The target is a HypC/HybG/HupF family hydrogenase formation chaperone from Spartinivicinus.

Target sequence: MCLGIPAKIIAITDLANSLALAETAGVQRQVSVAMLTLKGKTIESLVGEWVLLHVGFAMALINQEEADRALDLLAQMDPDSQ

Starting antibody Fv, numbered sequentially along each chain: VH: QVQLQESGPGLVKPSETLSLTCTVSGGSISNAKAQWGWIRQPPGKGLEWIGSIYASGTTYYNPSLKSRVTISVDTSKNQFSLKMNSMTAADTAVYYCARAQIYIDKEKGGQVSPAIAYWGQGTLVTVSS VL: QSALTQPPSVSGAPGQRVAISCTGSSAFSLGDSAVHWYQQLPRTAPKLLIYGNSNRPSGVPDRFSGSQSGTSASLVITGLQPEDEADYFCQSRDSSVGATVFGTGTKVTVL

Predicted starting complex, target first:
Amino acid sequence: MCLGIPAKIIAITDLANSLALAETAGVQRQVSVAMLTLKGKTIESLVGEWVLLHVGFAMALINQEEADRALDLLAQMDPDSQ
Amino acid sequence: QVQLQESGPGLVKPSETLSLTCTVSGGSISNAKAQWGWIRQPPGKGLEWIGSIYASGTTYYNPSLKSRVTISVDTSKNQFSLKMNSMTAADTAVYYCARAQIYIDKEKGGQVSPAIAYWGQGTLVTVSS
Amino acid sequence: QSALTQPPSVSGAPGQRVAISCTGSSAFSLGDSAVHWYQQLPRTAPKLLIYGNSNRPSGVPDRFSGSQSGTSASLVITGLQPEDEADYFCQSRDSSVGATVFGTGTKVTVL
């Protein structure tokens, strides 16, 4: 079982190719949002939203509580990061 | 061509708040690939980053300054601003507003490192009684 | 705030080669983050000279080149010209806090 890495979408860097800037714990990376099911949302509306990343792809939208829980789990896996 | 112009007072009294505005022309502050920033340079000294903001409102601050700095965006005016509280003589500097373009390093997993491609001409702020 | 270390000054005669180093400190080590370089002519704002370690923006002469290896970055000016007399700053990003970090600056003097 693979734990998704929570990240916040900071910007859409390439709308045509569904690429966004995402941040996890200060590290910013370009990721693909092409695999998300948006359910009536535009890609631009992802800015400010949390996602779960797997190998550079956003796999799911999550809410703030889910993001906080995922970040807490990651912190438990690396006790020096607290 | 994107141009940036700082505006605000050139003289601030000790303990008071500095308020600067950067007006962006030739481009939109809502550009998704841009990060907007403030950098200062004391006379004869080096560059110090103050903070940066994306149009989304997400902000980053220099840890040594963050307790007294606020950066904000006003998209309706195509402007972003800096407020810095509790000014002292040590804060006397030329203040630059800036636009960074994101640089994406494909060989490092798409890691982003903004490069400051556009600088305002700078405004001297003197803190004196 | 941490800074990247640069020599305070370097000098050369016209046509010569000068190199400017940029290294981390005990508080911040150059790592995977790209290094950018800025030229600041007297009484002007800085201008982007090199980005992403080695890329030149349009209009920057090819006598300017940059590189990064391990914990160090370097800016090289070949064929030094009088107009290259300026301050030069490296810059990188501390990803752990999203902070921009500038180098201490190097004054290039053309003899």
């Amino acid at each position: 079982m693979c734990l998704g890495i929570p990240a916040k979408i900071i910007a859409i860097t390439d709308l045509a190719n569904s690429l966004a800037l995402a941040e996890t714990a200060g590290v910013q990376r370009q990721v693909s949002v092409a695999m998300l099911t948006l359910k009536g949302k535009t890609i631009e509306s992802l800015v400010g939203e949390w996602v779960l990343l797997h190998v550079g792809f956003a796999m799911a939208l999550i809410n703030q509580e889910e993001a906080d829980r995922a970040l807490d789990l990651l912190a438990q896996m690396d006790p020096d990061s607290q | 061509q994107v141009q940036l112009q700082e505006s605000g007072p050139g003289l601030v009294k000790p303990s008071e708040t500095l308020s600067l505005t950067c007006t962006v022309s030739g481009g939109s502050i809502s550009n998704a690939k841009a990060q907007w920033g403030w950098i200062r340079q004391p006379p004869g000294k080096g560059l110090e980053w103050i903070g940066s903001i994306y149009a989304s409102g997400t902000t980053y601050y220099n840890p040594s300054l963050k307790s007294r700095v606020t950066i904000s965006v006003d998209t309706s005016k195509n402007q972003f601003s800096l407020k810095m509280n509790s000014m002292t003589a040590a804060d006397t500097a030329v203040y630059y507003c800036a636009r960074a373009q994101i640089y994406i390093d494909k060989e490092k997993g798409g890691q982003v490192s903004p490069a400051i491609a556009y600088w305002g001409q700078g405004t001297l702020v003197t803190v004196s009684s | 705030q941490s800074a990247l270390t640069q020599p305070p000054s370097v000098s050369g005669a016209p046509g010569q080669r000068v190199a400017i180093s940029c290294t981390g400190s005990s508080a911040f080590s150059l790592g995977d983050s790209a290094v950018h370089w800025y030229q600041q002519l007297p009484r002007t704002a800085p201008k982007l000279l090199i980005y992403g370690n080695s890329n030149r923006p349009s209009g920057v002469p090819d006598r300017f080149s940059g590189s990064q290896s391990g914990t160090s970055a370097s800016l090289v000016i070949t064929g030094l010209q009088p107009e290259d007399e300026a301050d030069y700053f490296c810059q990188s990003r501390d990803s752990s806090v999203g902070a921009t970090v500038f180098g201490t600056g190097t004054k290039v003097t053309v003899l």

Every structure and outcome here is a computer prediction, and none has been confirmed by experiment.

We begin with heavy I104H+V112F, putting rings in place of aliphatic side chains in CDR-H3. The starting antibody has no reliable placement on the target, so we cannot say what the old residues touch. The variant is a poorer predicted binder. Its placement is also uncertain, leaving no contacts to explain why, and we keep the start.

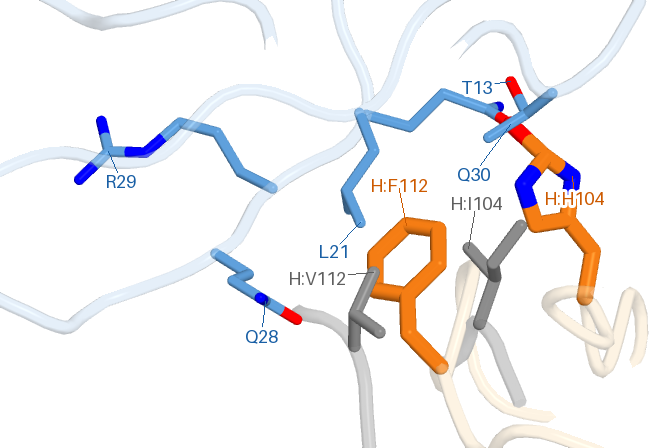
Heavy I104H+V112F near target T13, L21 and Q28 to Q30, with old side chains in gray, new ones in orange and target residues in blue. Throughout, dashed lines are the polar contacts of just the one model drawn; the description keeps to bonds found in a majority of the models.

Next comes heavy Y60F+G110F+V112P, which removes a hydroxyl in CDR-H2 and adds bulk and rigidity to CDR-H3. Again the old contacts are unknown. This too is a poorer predicted binder than the start. It finds no dependable position, and we cannot single out a responsible swap.

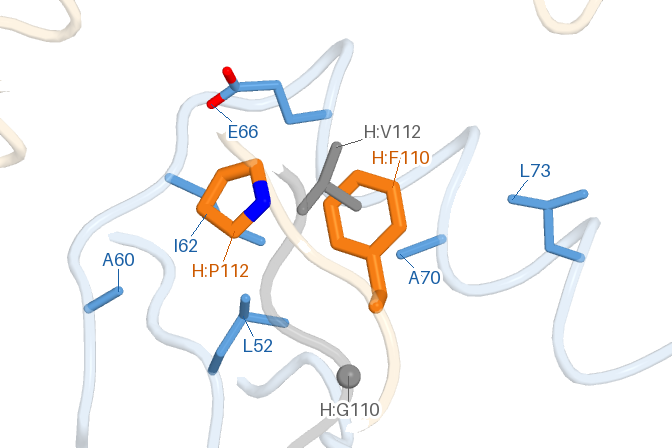
Heavy G110F+V112P, with the designs superimposed, near target L52, A60, I62, E66, A70 and L73.

Round three pairs heavy A32V in CDR-H1 with light G98R in CDR-L3, enlarging small residues whose contacts are likewise unknown. We get a better predicted binder, and it becomes the best design so far. Now there is an interface to read. Heavy V32 hydrogen-bonds backbone to backbone with target I12 and rests against I12, E44 and V47, while light R98 lies against target G26. Either swap, or both, may help settle the antibody there.

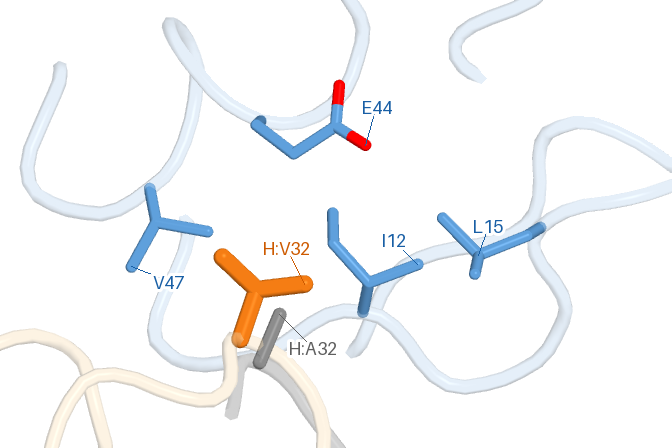
Heavy A32V, with the designs superimposed, beside target I12, L15, E44 and V47.

From there we try heavy I102R with light R93K. Heavy I102, in CDR-H3, sits against target T13 and L21, and light R93, in CDR-L3, just grazes target Q28. The result is a far poorer predicted binder, so both swaps are dropped. The placement becomes unreliable again. A charge beside nonpolar L21 could be costly, though losing the light-chain arginine may also matter.

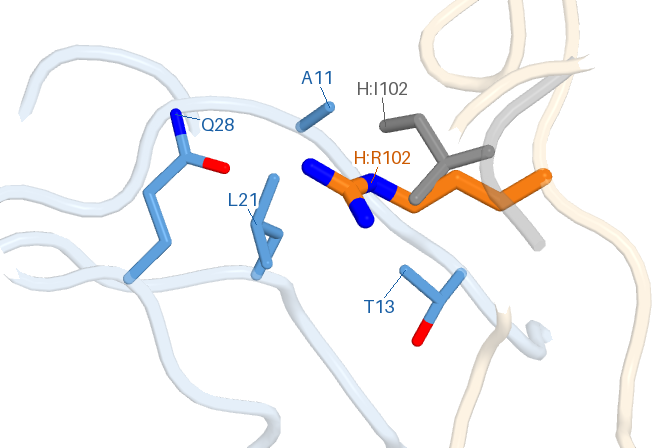
Heavy I102R, with the designs superimposed, near target A11, T13, L21 and Q28.

Now take heavy K33S in CDR-H1, where the lysine lies along target I12 and L15. Serine makes a better predicted binder, and we keep it. It hydrogen-bonds to the backbone of target I12, although heavy Y54 and I102 lose contact with target L21. The gain may come from that bond, or from removing a charge beside hydrophobic residues.

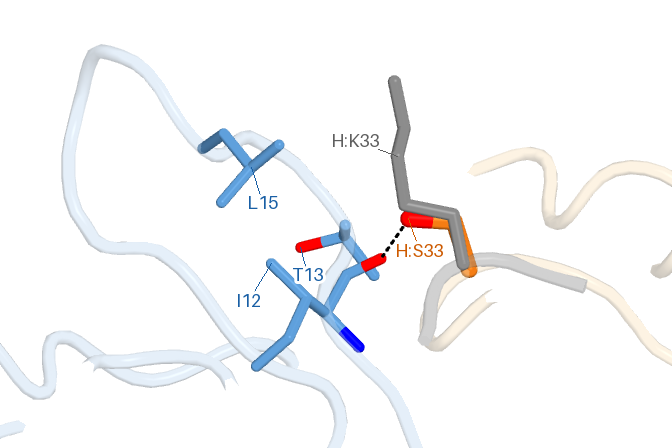
Heavy K33S beside target I12, T13 and L15.

Heavy I102L moves the branch point of a side chain that now rests on target T13. This gives a better predicted binder and carries forward. The leucine itself only brushes target T13 and L21, but the antibody shifts. Heavy Y54 regains target L21, heavy Q111 reaches target V27, and heavy G110 forms a backbone hydrogen bond with target Q30. Meanwhile, heavy V32 loses its bond to target I12 and its contacts with E44 and V47. The benefit probably comes through this repositioning.

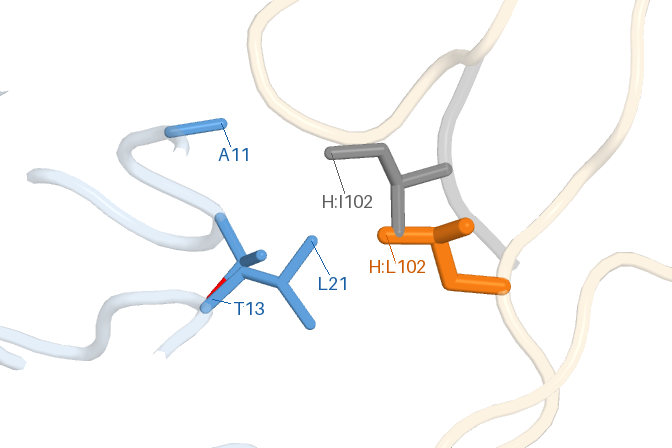
Heavy I102L near target A11, T13 and L21.

Round seven is heavy V32L, at a valine now touching target I12 and T13. With leucine we have a better predicted binder, which takes over as the best design so far. The backbone bond to target I12 returns, as do the contacts with E44 and V47, and heavy S33 bonds to I12 again. Heavy S56 and Q111 let go of target I10 and V27, respectively. Leucine's extra reach seems to suit this largely nonpolar patch.

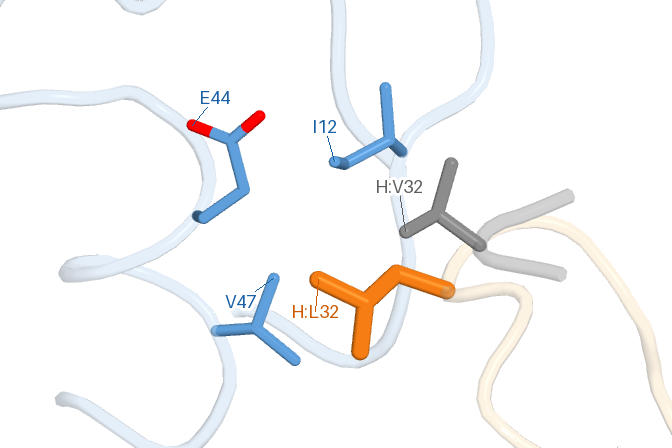
Heavy V32L, with the designs superimposed, beside target I12, E44 and V47.

Consider heavy Y60K+Q111E+V112H. Heavy Y60 hydrogen-bonds to target E23 and Q28 and leans on E23, while heavy Q111 skims target Q28 and R29. Heavy V112 nestles against target L21 and Q28 to Q30, with a backbone bond to Q28. The combination is a far poorer predicted binder and is set aside. No trustworthy placement remains. Replacing the well-connected tyrosine and valine is a plausible cause, but the swaps cannot be separated.

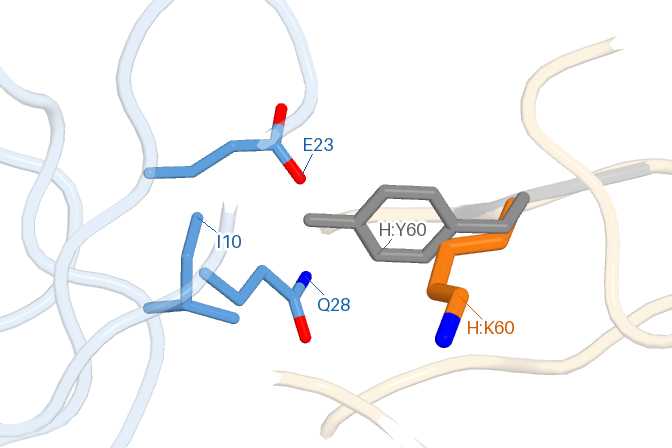
Heavy Y60K, with the designs superimposed, near target I10, E23 and Q28.

Heavy A34V+T58Q+I104V changes each heavy-chain CDR. Heavy A34 has no consistent partner, heavy T58 lightly touches target K8 and I10, and heavy I104 meets target Q30. Together the swaps yield a better predicted binder, and all are kept. Heavy Q58 hydrogen-bonds to target K8 and lies on I10, heavy V104 touches target T13 as well as Q30, and heavy Q111 settles against target R29. Heavy V34 still makes no lasting contact. Glutamine's reach toward the lysine may help, though the credit belongs to the group.

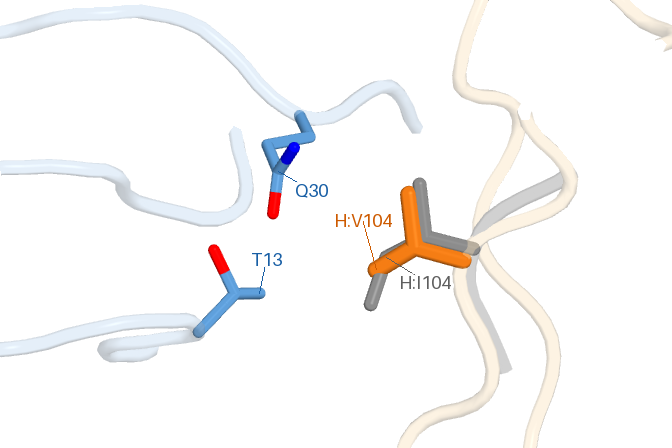
Heavy I104V beside target T13 and Q30.

What about heavy Q111Y, replacing that glutamine against target R29? It is about as good a predicted binder, so the glutamine stays. The tyrosine covers target V27 and R29, and light R93 gains a hydrogen bond to target Q28, but heavy K108 loses its backbone bond to R29. These changes may simply cancel.

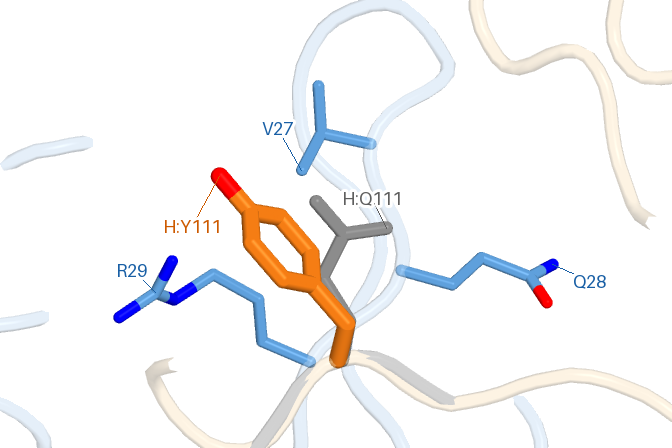
Heavy Q111Y near target V27, Q28 and R29.

In round eleven we test heavy L32V+Y60D. The leucine holds target I12, E44 and V47, and the tyrosine bonds to target E23 and Q28. Out comes a far poorer predicted binder, which we discard. Heavy V32 keeps I12 and V47 but misses E44, and heavy D60 has no steady partner. Among other losses, heavy Q58 releases target K8, and light R93 loses a salt bridge to target E23. Valine already trailed leucine in round seven, and aspartate probably adds to the damage by bringing negative charge near E23.

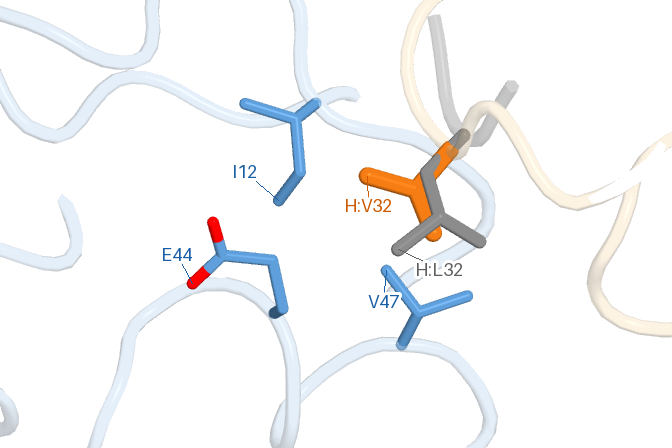
Heavy L32V beside target I12, E44 and V47.

Heavy L32G, on its own, removes the side chain lying against target I12, E44 and V47. Glycine makes a poorer predicted binder, so leucine remains. The glycine only grazes target A11 and I12, the backbone bond disappears, and heavy V104 and Q111 lose target T13 and R29, respectively. The leucine apparently both covers the patch and steadies the wider interface.

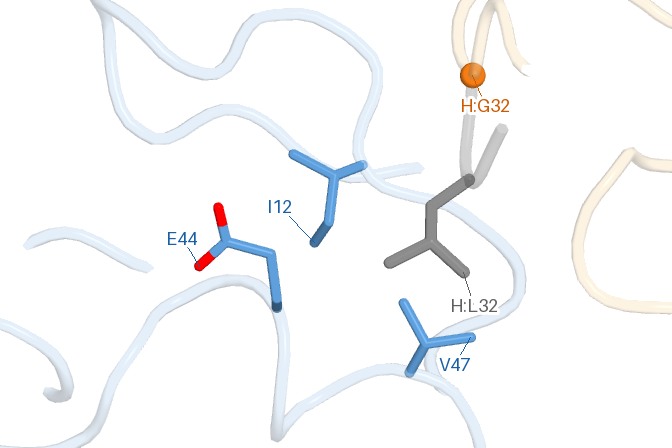
Heavy L32G beside target I12, E44 and V47.

We turn to heavy S33M+G109D. The serine bonds to the backbone of target I12, and the glycine, in CDR-H3, uses its own backbone to bond to target R29. As a predicted binder this variant is roughly unchanged, and it is not adopted. Heavy M33 trades the hydrogen bond for contact with target I12 and T13. Heavy D109 keeps its backbone bond and adds a salt bridge to R29, and heavy Q111 reaches target V27. The swaps could offset each other, or each could matter little.

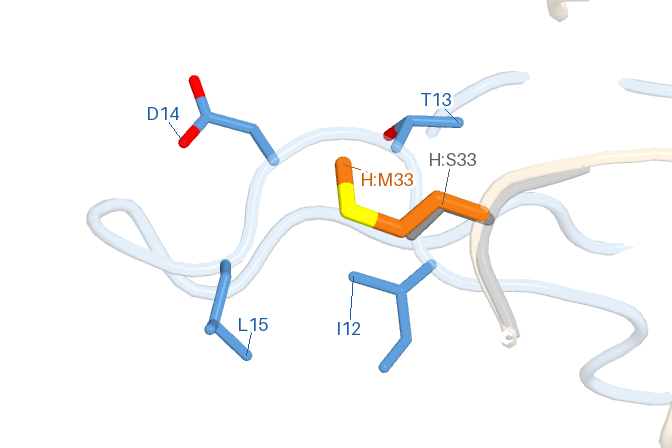
Heavy S33M near target I12, T13, D14 and L15.

Heavy G109Q alters the same glycine, with its backbone bond to target R29. It is neither a noticeably better nor a poorer predicted binder, and we stay with glycine. The bond survives and glutamine adds no contact, suggesting that the backbone does the work here.

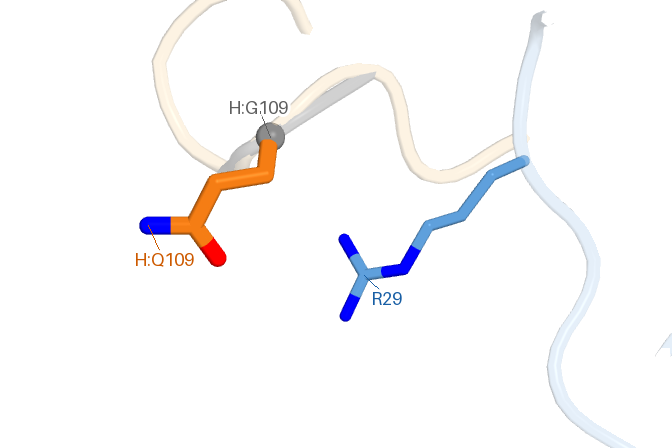
Heavy G109Q beside target R29.

Round fifteen combines heavy Q58S with light R93H. The glutamine bonds to target K8 and touches I10. The arginine forms a salt bridge with target E23, bonds to the backbone of G26 and lies against Q28. This pair produces a poorer predicted binder and is left behind. Heavy S58 retains only I10, light H93 merely brushes Q28, and heavy Q111 and V112 lose contact with target R29 and Q28, respectively. The shorter side chains probably cannot reach their polar partners, though we cannot divide the loss between them.

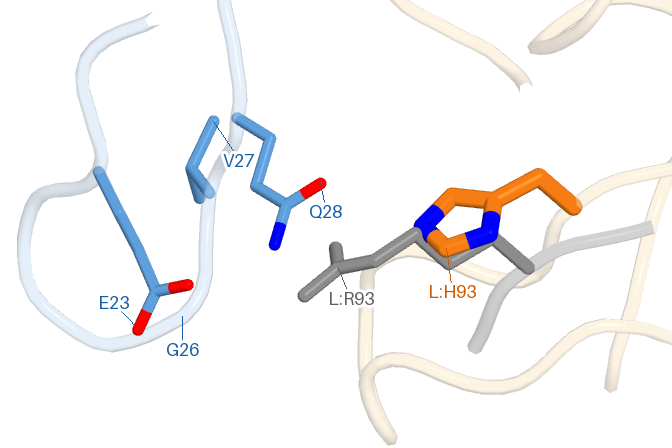
Light R93H near target E23, G26, V27 and Q28.

The best design overall is the one from round nine, a far better predicted binder than the start, with a confidently modelled interface. It carries heavy A32L+K33S+A34V+T58Q+I102L+I104V and light G98R.

Its sequence is: VH: QVQLQESGPGLVKPSETLSLTCTVSGGSISNLSVQWGWIRQPPGKGLEWIGSIYASGQTYYNPSLKSRVTISVDTSKNQFSLKMNSMTAADTAVYYCARAQLYVDKEKGGQVSPAIAYWGQGTLVTVSS VL: QSALTQPPSVSGAPGQRVAISCTGSSAFSLGDSAVHWYQQLPRTAPKLLIYGNSNRPSGVPDRFSGSQSGTSASLVITGLQPEDEADYFCQSRDSSVRATVFGTGTKVTVL

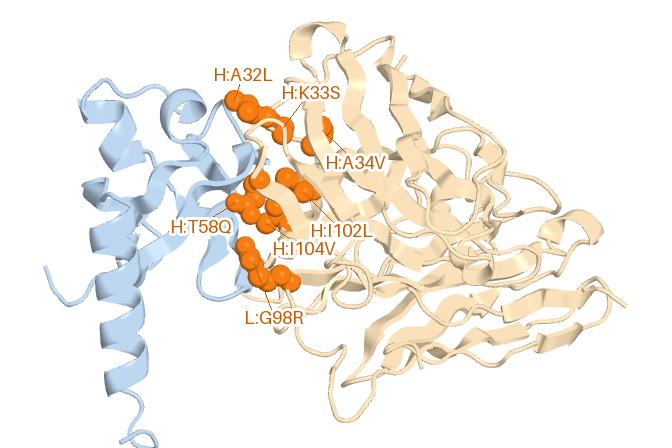
The final complex, with the target in pale blue, the binder in pale orange and side chains that differ from the start as orange spheres.

So what does this target want? Around target I12, E44 and V47, the predictions favor leucine at heavy 32 over valine or glycine, with serine rather than lysine at heavy 33. They also prefer leucine to isoleucine at heavy 102, apparently for how it seats the antibody.

Along target Q28 to Q30, they favor a CDR-H3 that hydrogen-bonds through its backbone, with valine at heavy 112 against target L21 and valine at heavy 104 touching target T13 and Q30. Heavy 109 and 111 tolerate the larger residues tried, without evident gain.

For the polar contacts, the favored design offers target E23 a tyrosine at heavy 60 and arginines at light 93 and 98, and offers target K8 a glutamine at heavy 58. These preferences rest on combined swaps and are less certain. With the same caution, the predictions argue against charge at heavy 60 or 102, replacing heavy V112, and shortening the side chains that reach target K8 and E23.